# Reading the surface of a ParE toxin, one variant at a time

The binder in this story covers a patch of Toxin ParE1/3/4, from Microcella, formed by two helices and a strand near the start of the chain. Leucines and isoleucines make a greasy middle, with basic and acidic side chains around it. Our starting point is an 84-residue minibinder that lays its second helix across this patch.

Target: MSGAGRLLRVAAEAKDDLRQLLEWSGTSYGPGARDDYEELIEQAIMALLANPEVQGSRRRDELSRGVRSFHLRGVLRRTVSDPRHALYFRYDDRTLTLLRVLHERQDPRL

Starting binder: MLTLAQQIREAAEEFERRAENEQLNPLAVVFFLNRAEQLARESDEPDKRVTLTIERDGEGQRWGVVRVDGEELLRQRLTGEIED

Folding the sequences together gives this model.
Amino acid sequence: MSGAGRLLRVAAEAKDDLRQLLEWSGTSYGPGARDDYEELIEQAIMALLANPEVQGSRRRDELSRGVRSFHLRGVLRRTVSDPRHALYFRYDDRTLTLLRVLHERQDPRL
Amino acid sequence: MLTLAQQIREAAEEFERRAENEQLNPLAVVFFLNRAEQLARESDEPDKRVTLTIERDGEGQRWGVVRVDGEELLRQRLTGEIED
């Protein structure tokens, strides 16, 4: 337990989601876009680690108890101008767990 | 015989465990492993061996490093971006 608050954990499904997103961004928009998406996601995670209920973070208990979402458009100084993905996460006093990273057209209940 | 990408995928769990024990940034680790796998797929070198290591530079920064038969393919920082 270290740092200014919560530790980050990344669920196996979120790791797969990230792989798909980053591969898609590089393939669709060229090599710089992958870097821009990595920075965007890092900034979002930083904001959520500082305050899991920051503006843009929404309760999603209908998906599963304690789940929240944060659409990447909520990042204030975005490196990607029109992001279409959202982070899904849960947190407690010690840990923030990234559960999924899904395109807004994907059904998170699926 | 495993491809380079398959070798990275098989080594990923152990690498993640090592990185967690060193309290490294798990997002940076995921990004490093994904980039490593992508570069390996582009390489198509089935008779070569991959190693994944965590290395410290002279300033104490920790890096993920991929080598193929001893030659460095990728070096990426595993600390820093989320922190102060």
């Amino acid at each position: 337990m270290s740092g200014a608050g919560r530790l980050l954990r990344v669920a196996a499904e979120a790791k797969d989601d990230l792989r798909q997103l980053l591969e898609w961004s590089g393939t669709s928009y060229g090599p710089g876009a992958r870097d821009d998406y990595e920075e965007l996601i890092e900034q979002a995670i930083m904001a959520l680690l500082a305050n899991p209920e920051v503006q843009g973070s929404r309760r999603r208990d209908e998906l599963s108890r304690g789940v929240r979402s944060f659409h990447l458009r909520g990042v204030l100084r975005r490196t990607v101008s029109d992001p279409r993905h959202a982070l899904y996460f849960r947190y407690d006093d010690r840990t923030l767990t990234l559960l999924r990273v899904l395109h807004e057209r994907q059904d998170p209940r699926l | 015989m495993l491809t380079l990408a398959q070798q990275i995928r098989e080594a990923a769990e152990e690498f993640e465990r090592r990185a967690e024990n060193e309290q490294l940034n798990p997002l940076a680790v995921v990004f490093f492993l994904n980039r490593a796998e992508q570069l390996a797929r582009e390489s198509d070198e089935p008779d070569k061996r991959v190693t994944l290591t965590i290395e410290r530079d002279g300033e104490g920064q920790r890096w993920g490093v991929v080598r193929v038969d001893g030659e460095e393919l990728l070096r990426q920082r595993l600390t820093g971006e989320i922190e102060d």

Every structure and effect here comes from a computed prediction of the interface, and none is measured. Each variant changes binder residues in the best design so far, called the reference, and is compared with it.

## 1. Ile8Val and Gln76Arg

Neither Ile8, in the binder's first helix, nor Gln76, in its third strand, steadily touches the target. Carrying both changes, the modelled complex appears more stable, and this variant becomes the reference. Arg76 forms a salt bridge with target Glu38, while Val8 makes no contact. The new charge pair is the likelier cause, although the bridge from binder Glu37 to target Arg19 drops out.

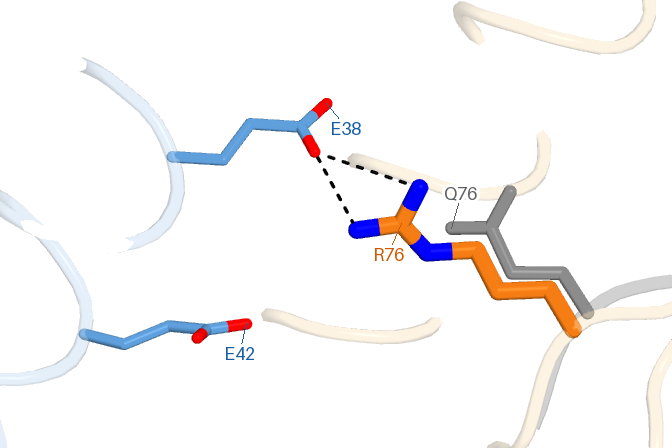
Gln76Arg beside target Glu38 and Glu42, with the old side chain gray, the new one orange and target residues blue. Only one of the repeated predictions is pictured each time, with dashes for its possible hydrogen bonds; the text counts only contacts that most of the models share.

## 2. Asn34Gly and Glu83Asp

Binder Asn34, in the second helix, rests on target Arg19, and Glu83 in the tail has no regular partner. The binder bearing these changes is predicted to perform like the reference, which stays. Gly34 only grazes target Arg34, Asp83 remains free, and binder Arg76 also reaches target Glu42. The asparagine seems to contribute little.

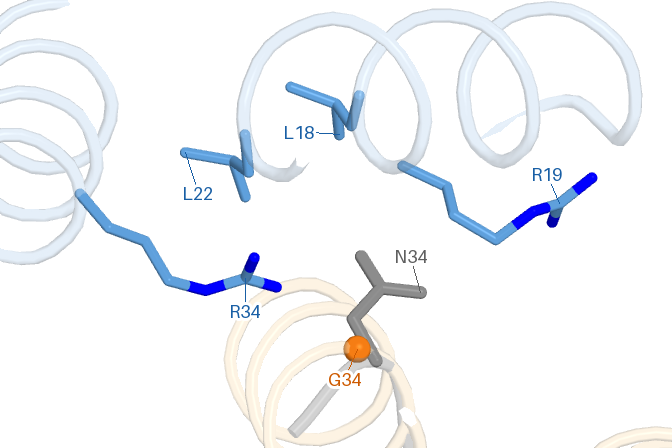
Asn34Gly with target Leu18, Arg19, Leu22 and Arg34.

## 3. Ala28Pro, Asn34Leu and Glu81Gln

On the binder, Ala28 in the second helix has no steady contact, Asn34 leans on target Arg19, and Glu81 in the tail brushes target Met46. With these changes, predicted binding is enhanced, and all three are kept.

Leu34 lies against target Leu18 and Arg19, whose long carbon stem suits a greasy neighbour. Gln81 meets target Leu7 and hydrogen-bonds to the backbone of Leu8, while Pro28 just reaches target Glu42. Binder Glu37 regains its salt bridge too, so the gain may have several sources.

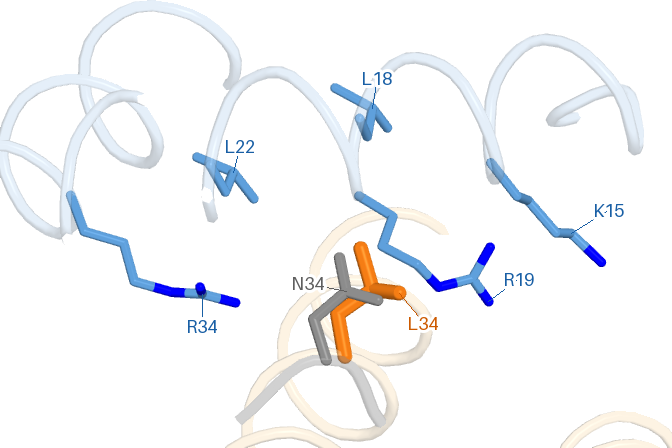
Asn34Leu among target Lys15, Leu18, Arg19, Leu22 and Arg34.

## 4. Phe31Ala and Ile82Lys

Binder Phe31, in the second helix, nestles among target Leu18, Leu22, Glu38, Ile41 and Glu42. Ile82 in the tail touches target Gly5. The resulting complex is predicted to be far less stable. Ala31 reaches only Glu38, and Lys82 loses its contact. Emptying the greasy middle probably costs the most.

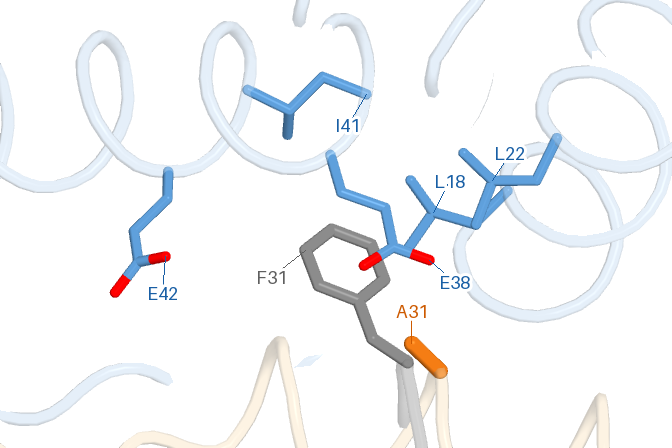
Phe31Ala with target Leu18, Leu22, Glu38, Ile41 and Glu42.

## 5. Phe31Asn, Leu34Val and Arg76His

Binder Phe31 fills the middle of the patch, Leu34 covers target Leu18 and Arg19, and Arg76 pairs with target Glu38 and Glu42. This variant falls far short of the reference in the prediction. Asn31 still touches target Leu22, and both it and His76 hydrogen-bond to Glu38, but neither Asn31 nor Val34 reaches Leu18. Hydrogen bonds seem a poor trade for nonpolar contact and salt bridges.

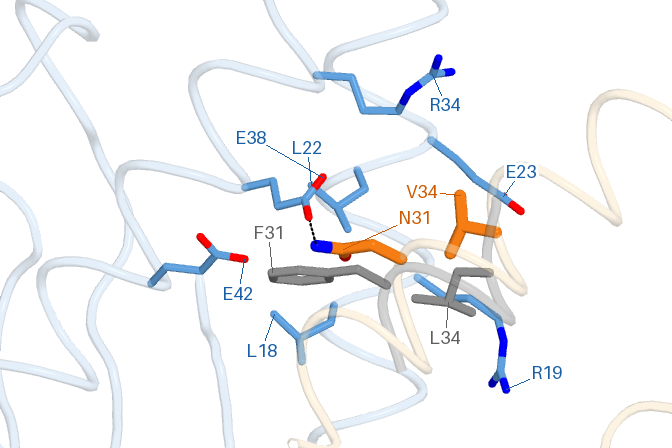
Phe31Asn and Leu34Val near target Leu18, Arg19, Leu22 and Glu38.

## 6. Glu16Asp, Arg35Gln and Gln81Met

Binder Glu16, in the first helix, pairs with target Lys15. Arg35, in the second, bridges target Asp35 and Glu38 despite the like charge of target Arg34 nearby, and Gln81 holds the target's strand. Predicted binding is diminished. Asp16 keeps its bridge, but Gln35 loses both of its own, and Met81 retains target Leu7 without the backbone hydrogen bond. Those polar losses may add up.

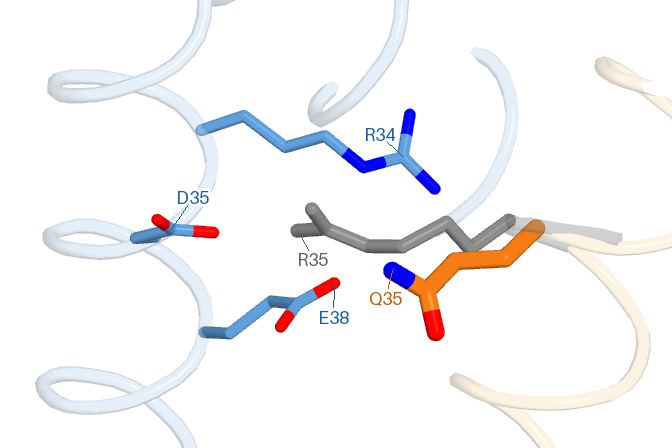
Arg35Gln beside target Arg34, Asp35 and Glu38.

## 7. Glu37Lys, Arg76Gln and Glu83Ile

Binder Glu37, in the second helix, pairs with target Arg19, Arg76 pairs with target Glu38 and Glu42, and Glu83 is free. Carrying these changes, the modelled complex appears less stable. Lys37 and Ile83 find no partner, and Gln76 only skims Glu38. The lost salt bridges, along with a positive charge placed near Arg19, are plausible causes.

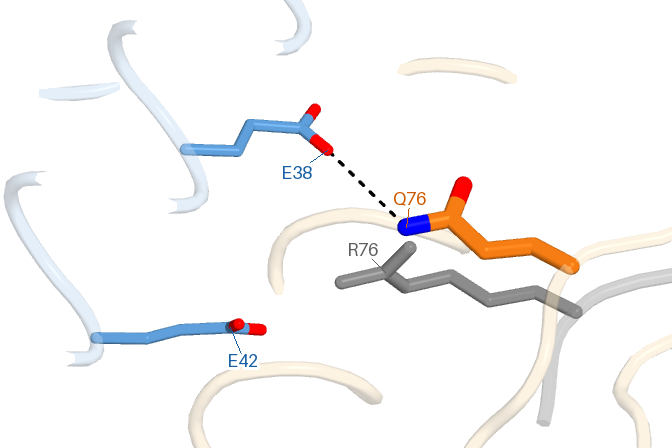
Arg76Gln beside target Glu38 and Glu42.

## 8. Glu20Lys, Phe31Trp and Arg35Asn

Binder Glu20, in the first helix, pairs with target Arg9, Phe31 occupies the middle, and Arg35 bridges target Asp35 and Glu38. The binder bearing these changes is predicted to underperform badly. Trp31 keeps the phenylalanine's neighbours and hydrogen-bonds to target Glu42, but binder Leu27 loses target Ile41, perhaps through crowding. Lys20 and Asn35 also give up their salt bridges, so the blame cannot be assigned.

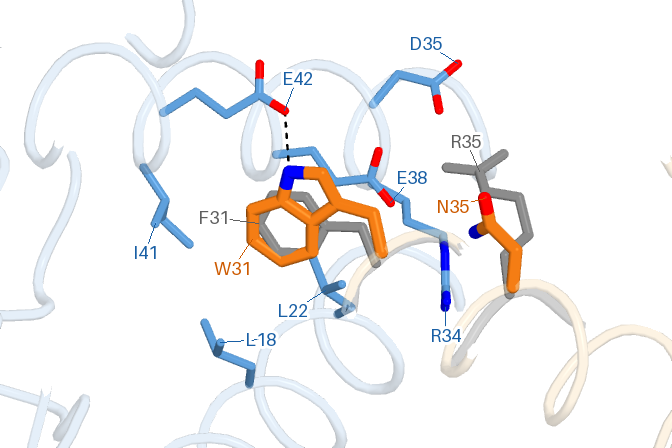
Phe31Trp and Arg35Asn with target Leu22, Arg34, Asp35, Glu38, Ile41 and Glu42.

## 9. Leu27Ile, Phe31Glu and Gln81Leu

Binder Leu27, early in the second helix, sits on target Ile41, Glu42 and Ile45. Phe31 is alongside, and Gln81 touches target Leu7 and Leu8. Predicted binding is greatly diminished, and the model cannot place the binder reliably. With no contacts to read, one suspect is Glu31, which would put a negative charge among greasy and acidic target residues.

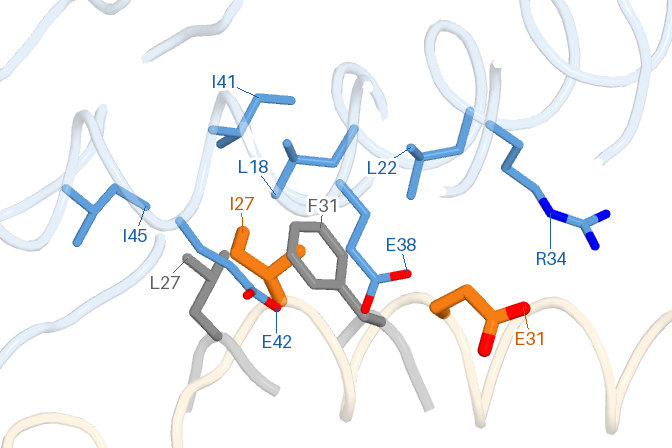
Leu27Ile and Phe31Glu with target Leu22, Glu38, Ile41, Glu42 and Ile45.

## 10. Glu20Gly, Arg35Tyr and Glu83Leu

Binder Glu20 pairs with target Arg9, Arg35 pairs with target Asp35 and Glu38, and Glu83 is unengaged. The modelled complex appears about as stable as the reference, which stays. The salt bridges from both positions vanish, but Tyr35 rests on target Arg34 and Leu83 on target Glu42 and Met46. Either the new packing compensates or these bridges matter only modestly.

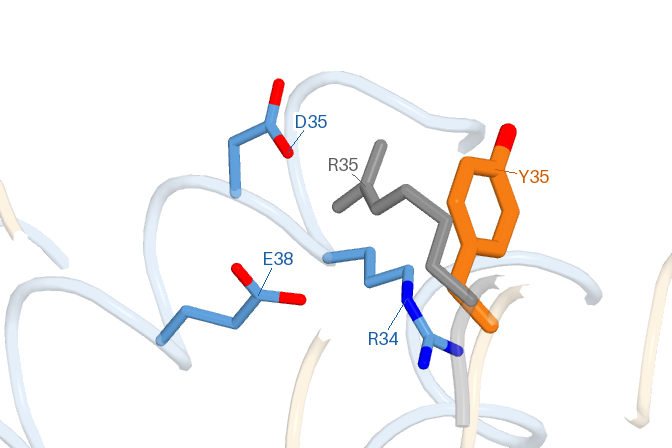
Arg35Tyr beside target Arg34, Asp35 and Glu38.

## 11. Arg76Gln and Gln81Glu

Binder Arg76 bridges target Glu38 and Glu42, while Gln81 contacts target Leu7 and Leu8. This variant is predicted to match the reference and is not kept. Gln76 hardly reaches Glu38 and Glu81 lets go, while binder Gln38 gains contact with target Glu23. The contacts do not readily explain the tie, but neither original residue looks essential here.

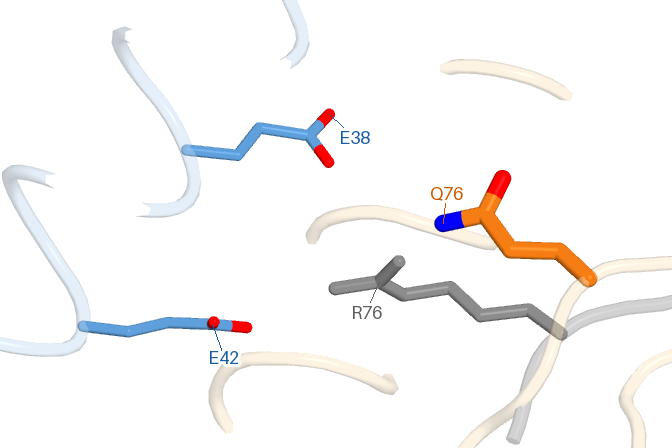
Arg76Gln with target Glu38 and Glu42.

## 12. Gln81Met and Glu83Trp

In the binder's tail, Gln81 touches target Leu7 and hydrogen-bonds to Leu8, while Glu83 has no partner. With both changes, predicted binding appears unaffected, and the reference stands. Met81 keeps only Leu7, and Trp83 settles on target Met46 and Leu49. The added greasy contact may simply offset the missing hydrogen bond.

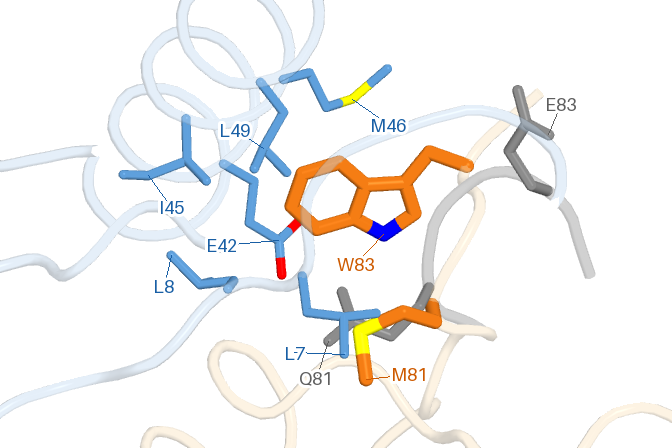
Glu83Trp and Gln81Met near target Leu7, Leu8, Met46 and Leu49, with the old binder laid onto the new pose.

## 13. Phe31Leu and Leu34Asn

Binder Phe31 and Leu34 both touch target Leu18, and Phe31 also reaches target Leu22, Glu38, Ile41 and Glu42. Carrying both changes, the modelled complex appears far less stable. Leu31 keeps only the glutamates and Asn34 only target Arg19, and binder Glu37 loses its salt bridge. Uncovering Leu18 from both sides may be the problem.

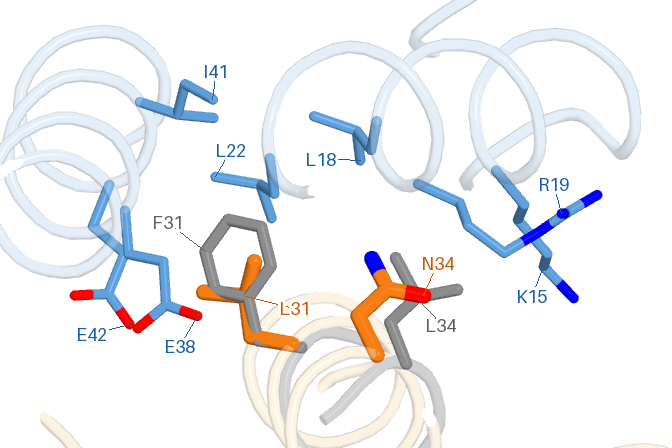
Phe31Leu and Leu34Asn with target Leu18, Arg19, Leu22, Glu38 and Glu42.

## 14. Gln6Glu, Leu34Asn and Arg76Gln

Binder Gln6, in the first helix, has no steady contact. Leu34 covers target Leu18 and Arg19, and Arg76 pairs with target Glu38 and Glu42. The variant is predicted to underperform the reference. Asn34 keeps only Arg19, and Glu6 and Gln76 are unengaged. Since Arg76Gln is tolerated in variant 11, losing the leucine is the likelier cause.

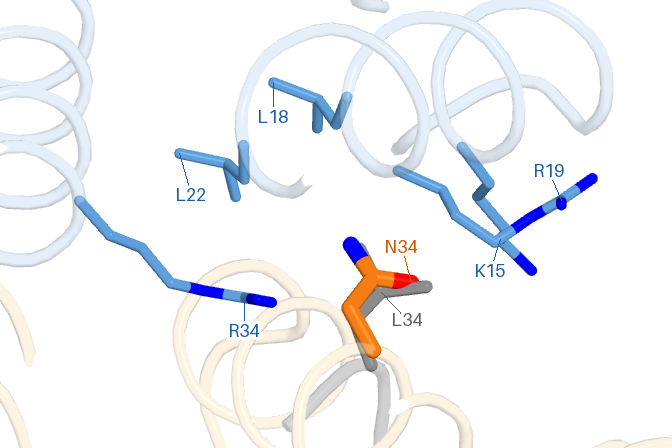
Leu34Asn among target Lys15, Leu18, Arg19, Leu22 and Arg34.

## 15. Arg9Asp, Leu34Gln and Glu37Pro

All three binder residues are near target Arg19: Arg9, from the first helix, as a like charge, Leu34 by packing that extends to target Leu18, and Glu37 through a salt bridge. Predicted binding drops sharply. Gln34 keeps Arg19 and hydrogen-bonds to the backbone of target Lys15, but leaves Leu18. Asp9 and Pro37 have no steady contacts, and binder Arg41 loses target Glu23. Proline may well distort the binding helix.

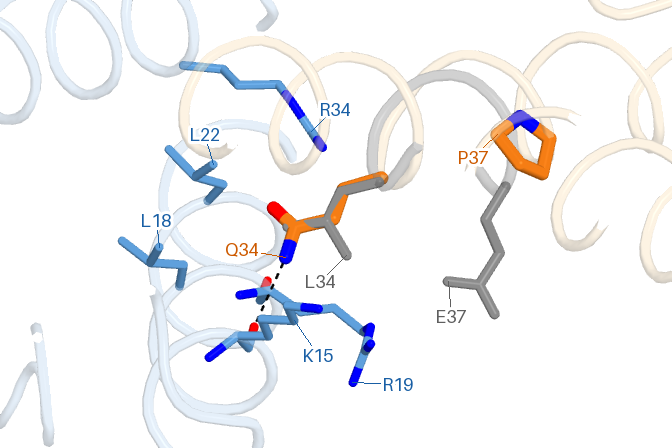
Leu34Gln and Glu37Pro with target Lys15, Leu18, Arg19, Leu22 and Arg34.

## 16. Phe31Leu, Thr53Ser and Thr79Pro

Binder Phe31 spans the middle of the patch, while Thr53 in the first strand and Thr79 in the tail make no steady contact. The modelled complex appears more stable, making this the new reference.

Leu31 touches only target Glu38 and Glu42, and Ser53 and Pro79 stay off the target. Binder Leu34 gains a backbone hydrogen bond to target Arg34, while binder Gln38 swaps its hydrogen bond to that arginine for packing. The contacts hardly explain the gain, and Pro79 might help by stiffening the tail. Unlike in variant 13, Leu34 still covers target Leu18, which may make the smaller residue at 31 acceptable.

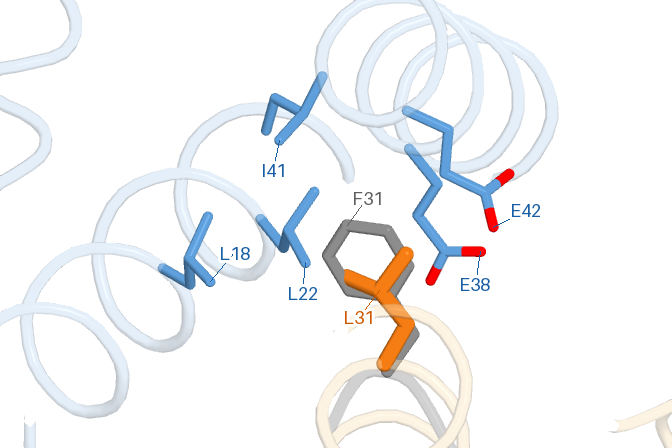
Phe31Leu with target Leu18, Leu22, Glu38, Ile41 and Glu42.

## 17. Pro26Arg, Arg35Glu and Arg76Trp

Binder Pro26 starts the second helix against target Leu8 and Val10, while Arg35 and Arg76 pair with the target's acidic residues. This variant is predicted to perform far below the reference. Arg26 loses Val10 and approaches target Lys15. Glu35 bridges target Arg34 but sits near Glu38, on which Trp76 merely rests. Like charges at two sites probably contribute.

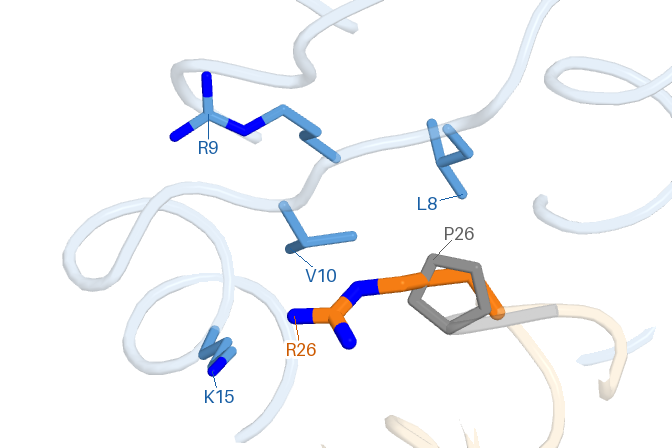
Pro26Arg beside target Leu8, Arg9, Val10 and Lys15.

## 18. Arg9Trp, Leu31Arg and Asp84His

Binder Arg9 lies near target Arg19, Leu31 touches target Glu38 and Glu42, and the terminal Asp84 grazes target Ala4 and Gly5. Predicted binding is much diminished, with no trustworthy arrangement of the complex. Arg31 might seem a match for the glutamates, but burying its charge beside the greasy middle could be costly. The other changes may share the blame.

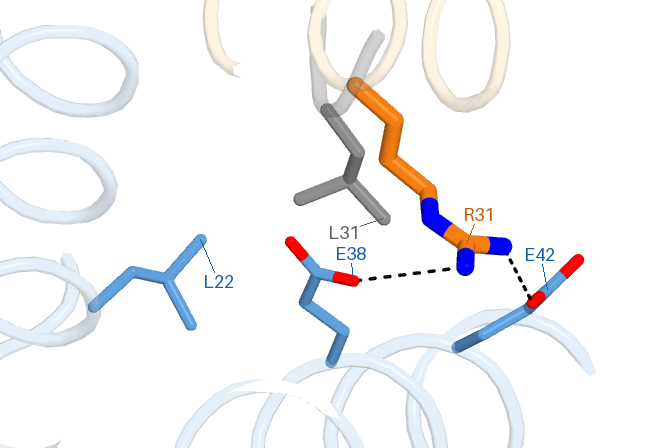
Leu31Arg with target Leu22, Glu38 and Glu42.

## 19. Glu16Tyr, Arg35Phe and Gln81Leu

Binder Glu16 pairs with target Lys15, Arg35 pairs with target Asp35 and Glu38, and Gln81 hydrogen-bonds to target Leu8. Carrying these changes, the complex is predicted to be far less stable, and its geometry is too uncertain to read. Tyrosine at 35 and methionine at 81 are tolerated in earlier variants, so suspicion falls on replacing Glu16, or on removing all these polar links together.

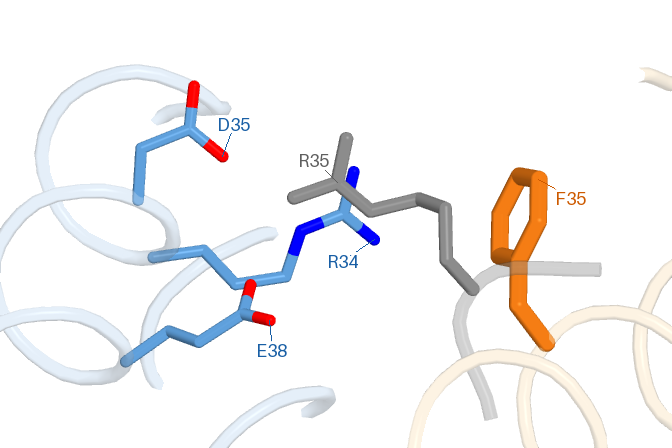
Arg35Phe beside target Arg34, Asp35 and Glu38.

## What this target asks of a binder

The best design is variant 16, which carries Ile8Val, Ala28Pro, Phe31Leu, Asn34Leu, Thr53Ser, Gln76Arg, Thr79Pro and Glu81Gln. Its predicted binding is far better than the starting binder's, and its modelled interface is confident.

Final binder: MLTLAQQVREAAEEFERRAENEQLNPLPVVLFLLRAEQLARESDEPDKRVTLSIERDGEGQRWGVVRVDGEELLRRRLPGQIED

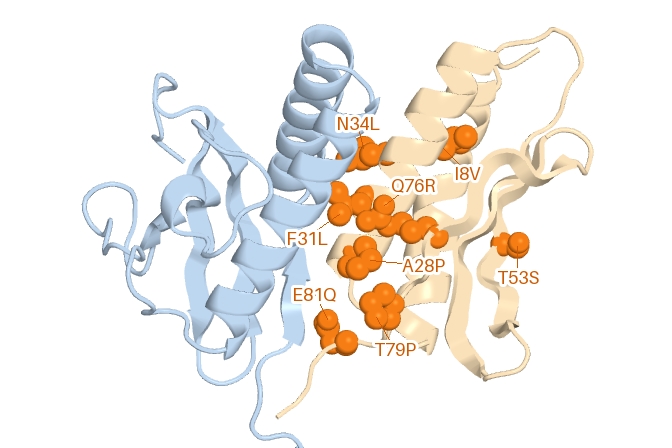
The final complex, with the target pale blue, the binder pale orange and side chains that differ from the start as orange spheres.

The predictions favor a nonpolar stripe along the binder's second helix: Pro26 on target Leu8 and Val10, Leu27 on target Ile41 and Ile45, Val30 on target Lys15, phenylalanine or leucine at 31, and Leu34 on target Leu18 and Arg19. Leucine at 31 does well only in the company of Leu34, Ser53 and Pro79.

Around that stripe, they favor complementary charges. Binder Glu16 and Glu37 face target Lys15 and Arg19, while binder Arg35, Arg41 and Arg76 face target Asp35, Glu23, Glu38 and Glu42. The bridges from positions 35 and 76 can be lost in some combinations, as can the hydrogen bond from Gln81, and greasy residues at 83 bring no net predicted gain.

Because the changes always come in groups, the warnings are inferences. The predictions argue against a tiny, polar or charged residue at 31, a polar replacement for Leu34, proline in the middle of the binding helix, and charges that face their own kind on the target.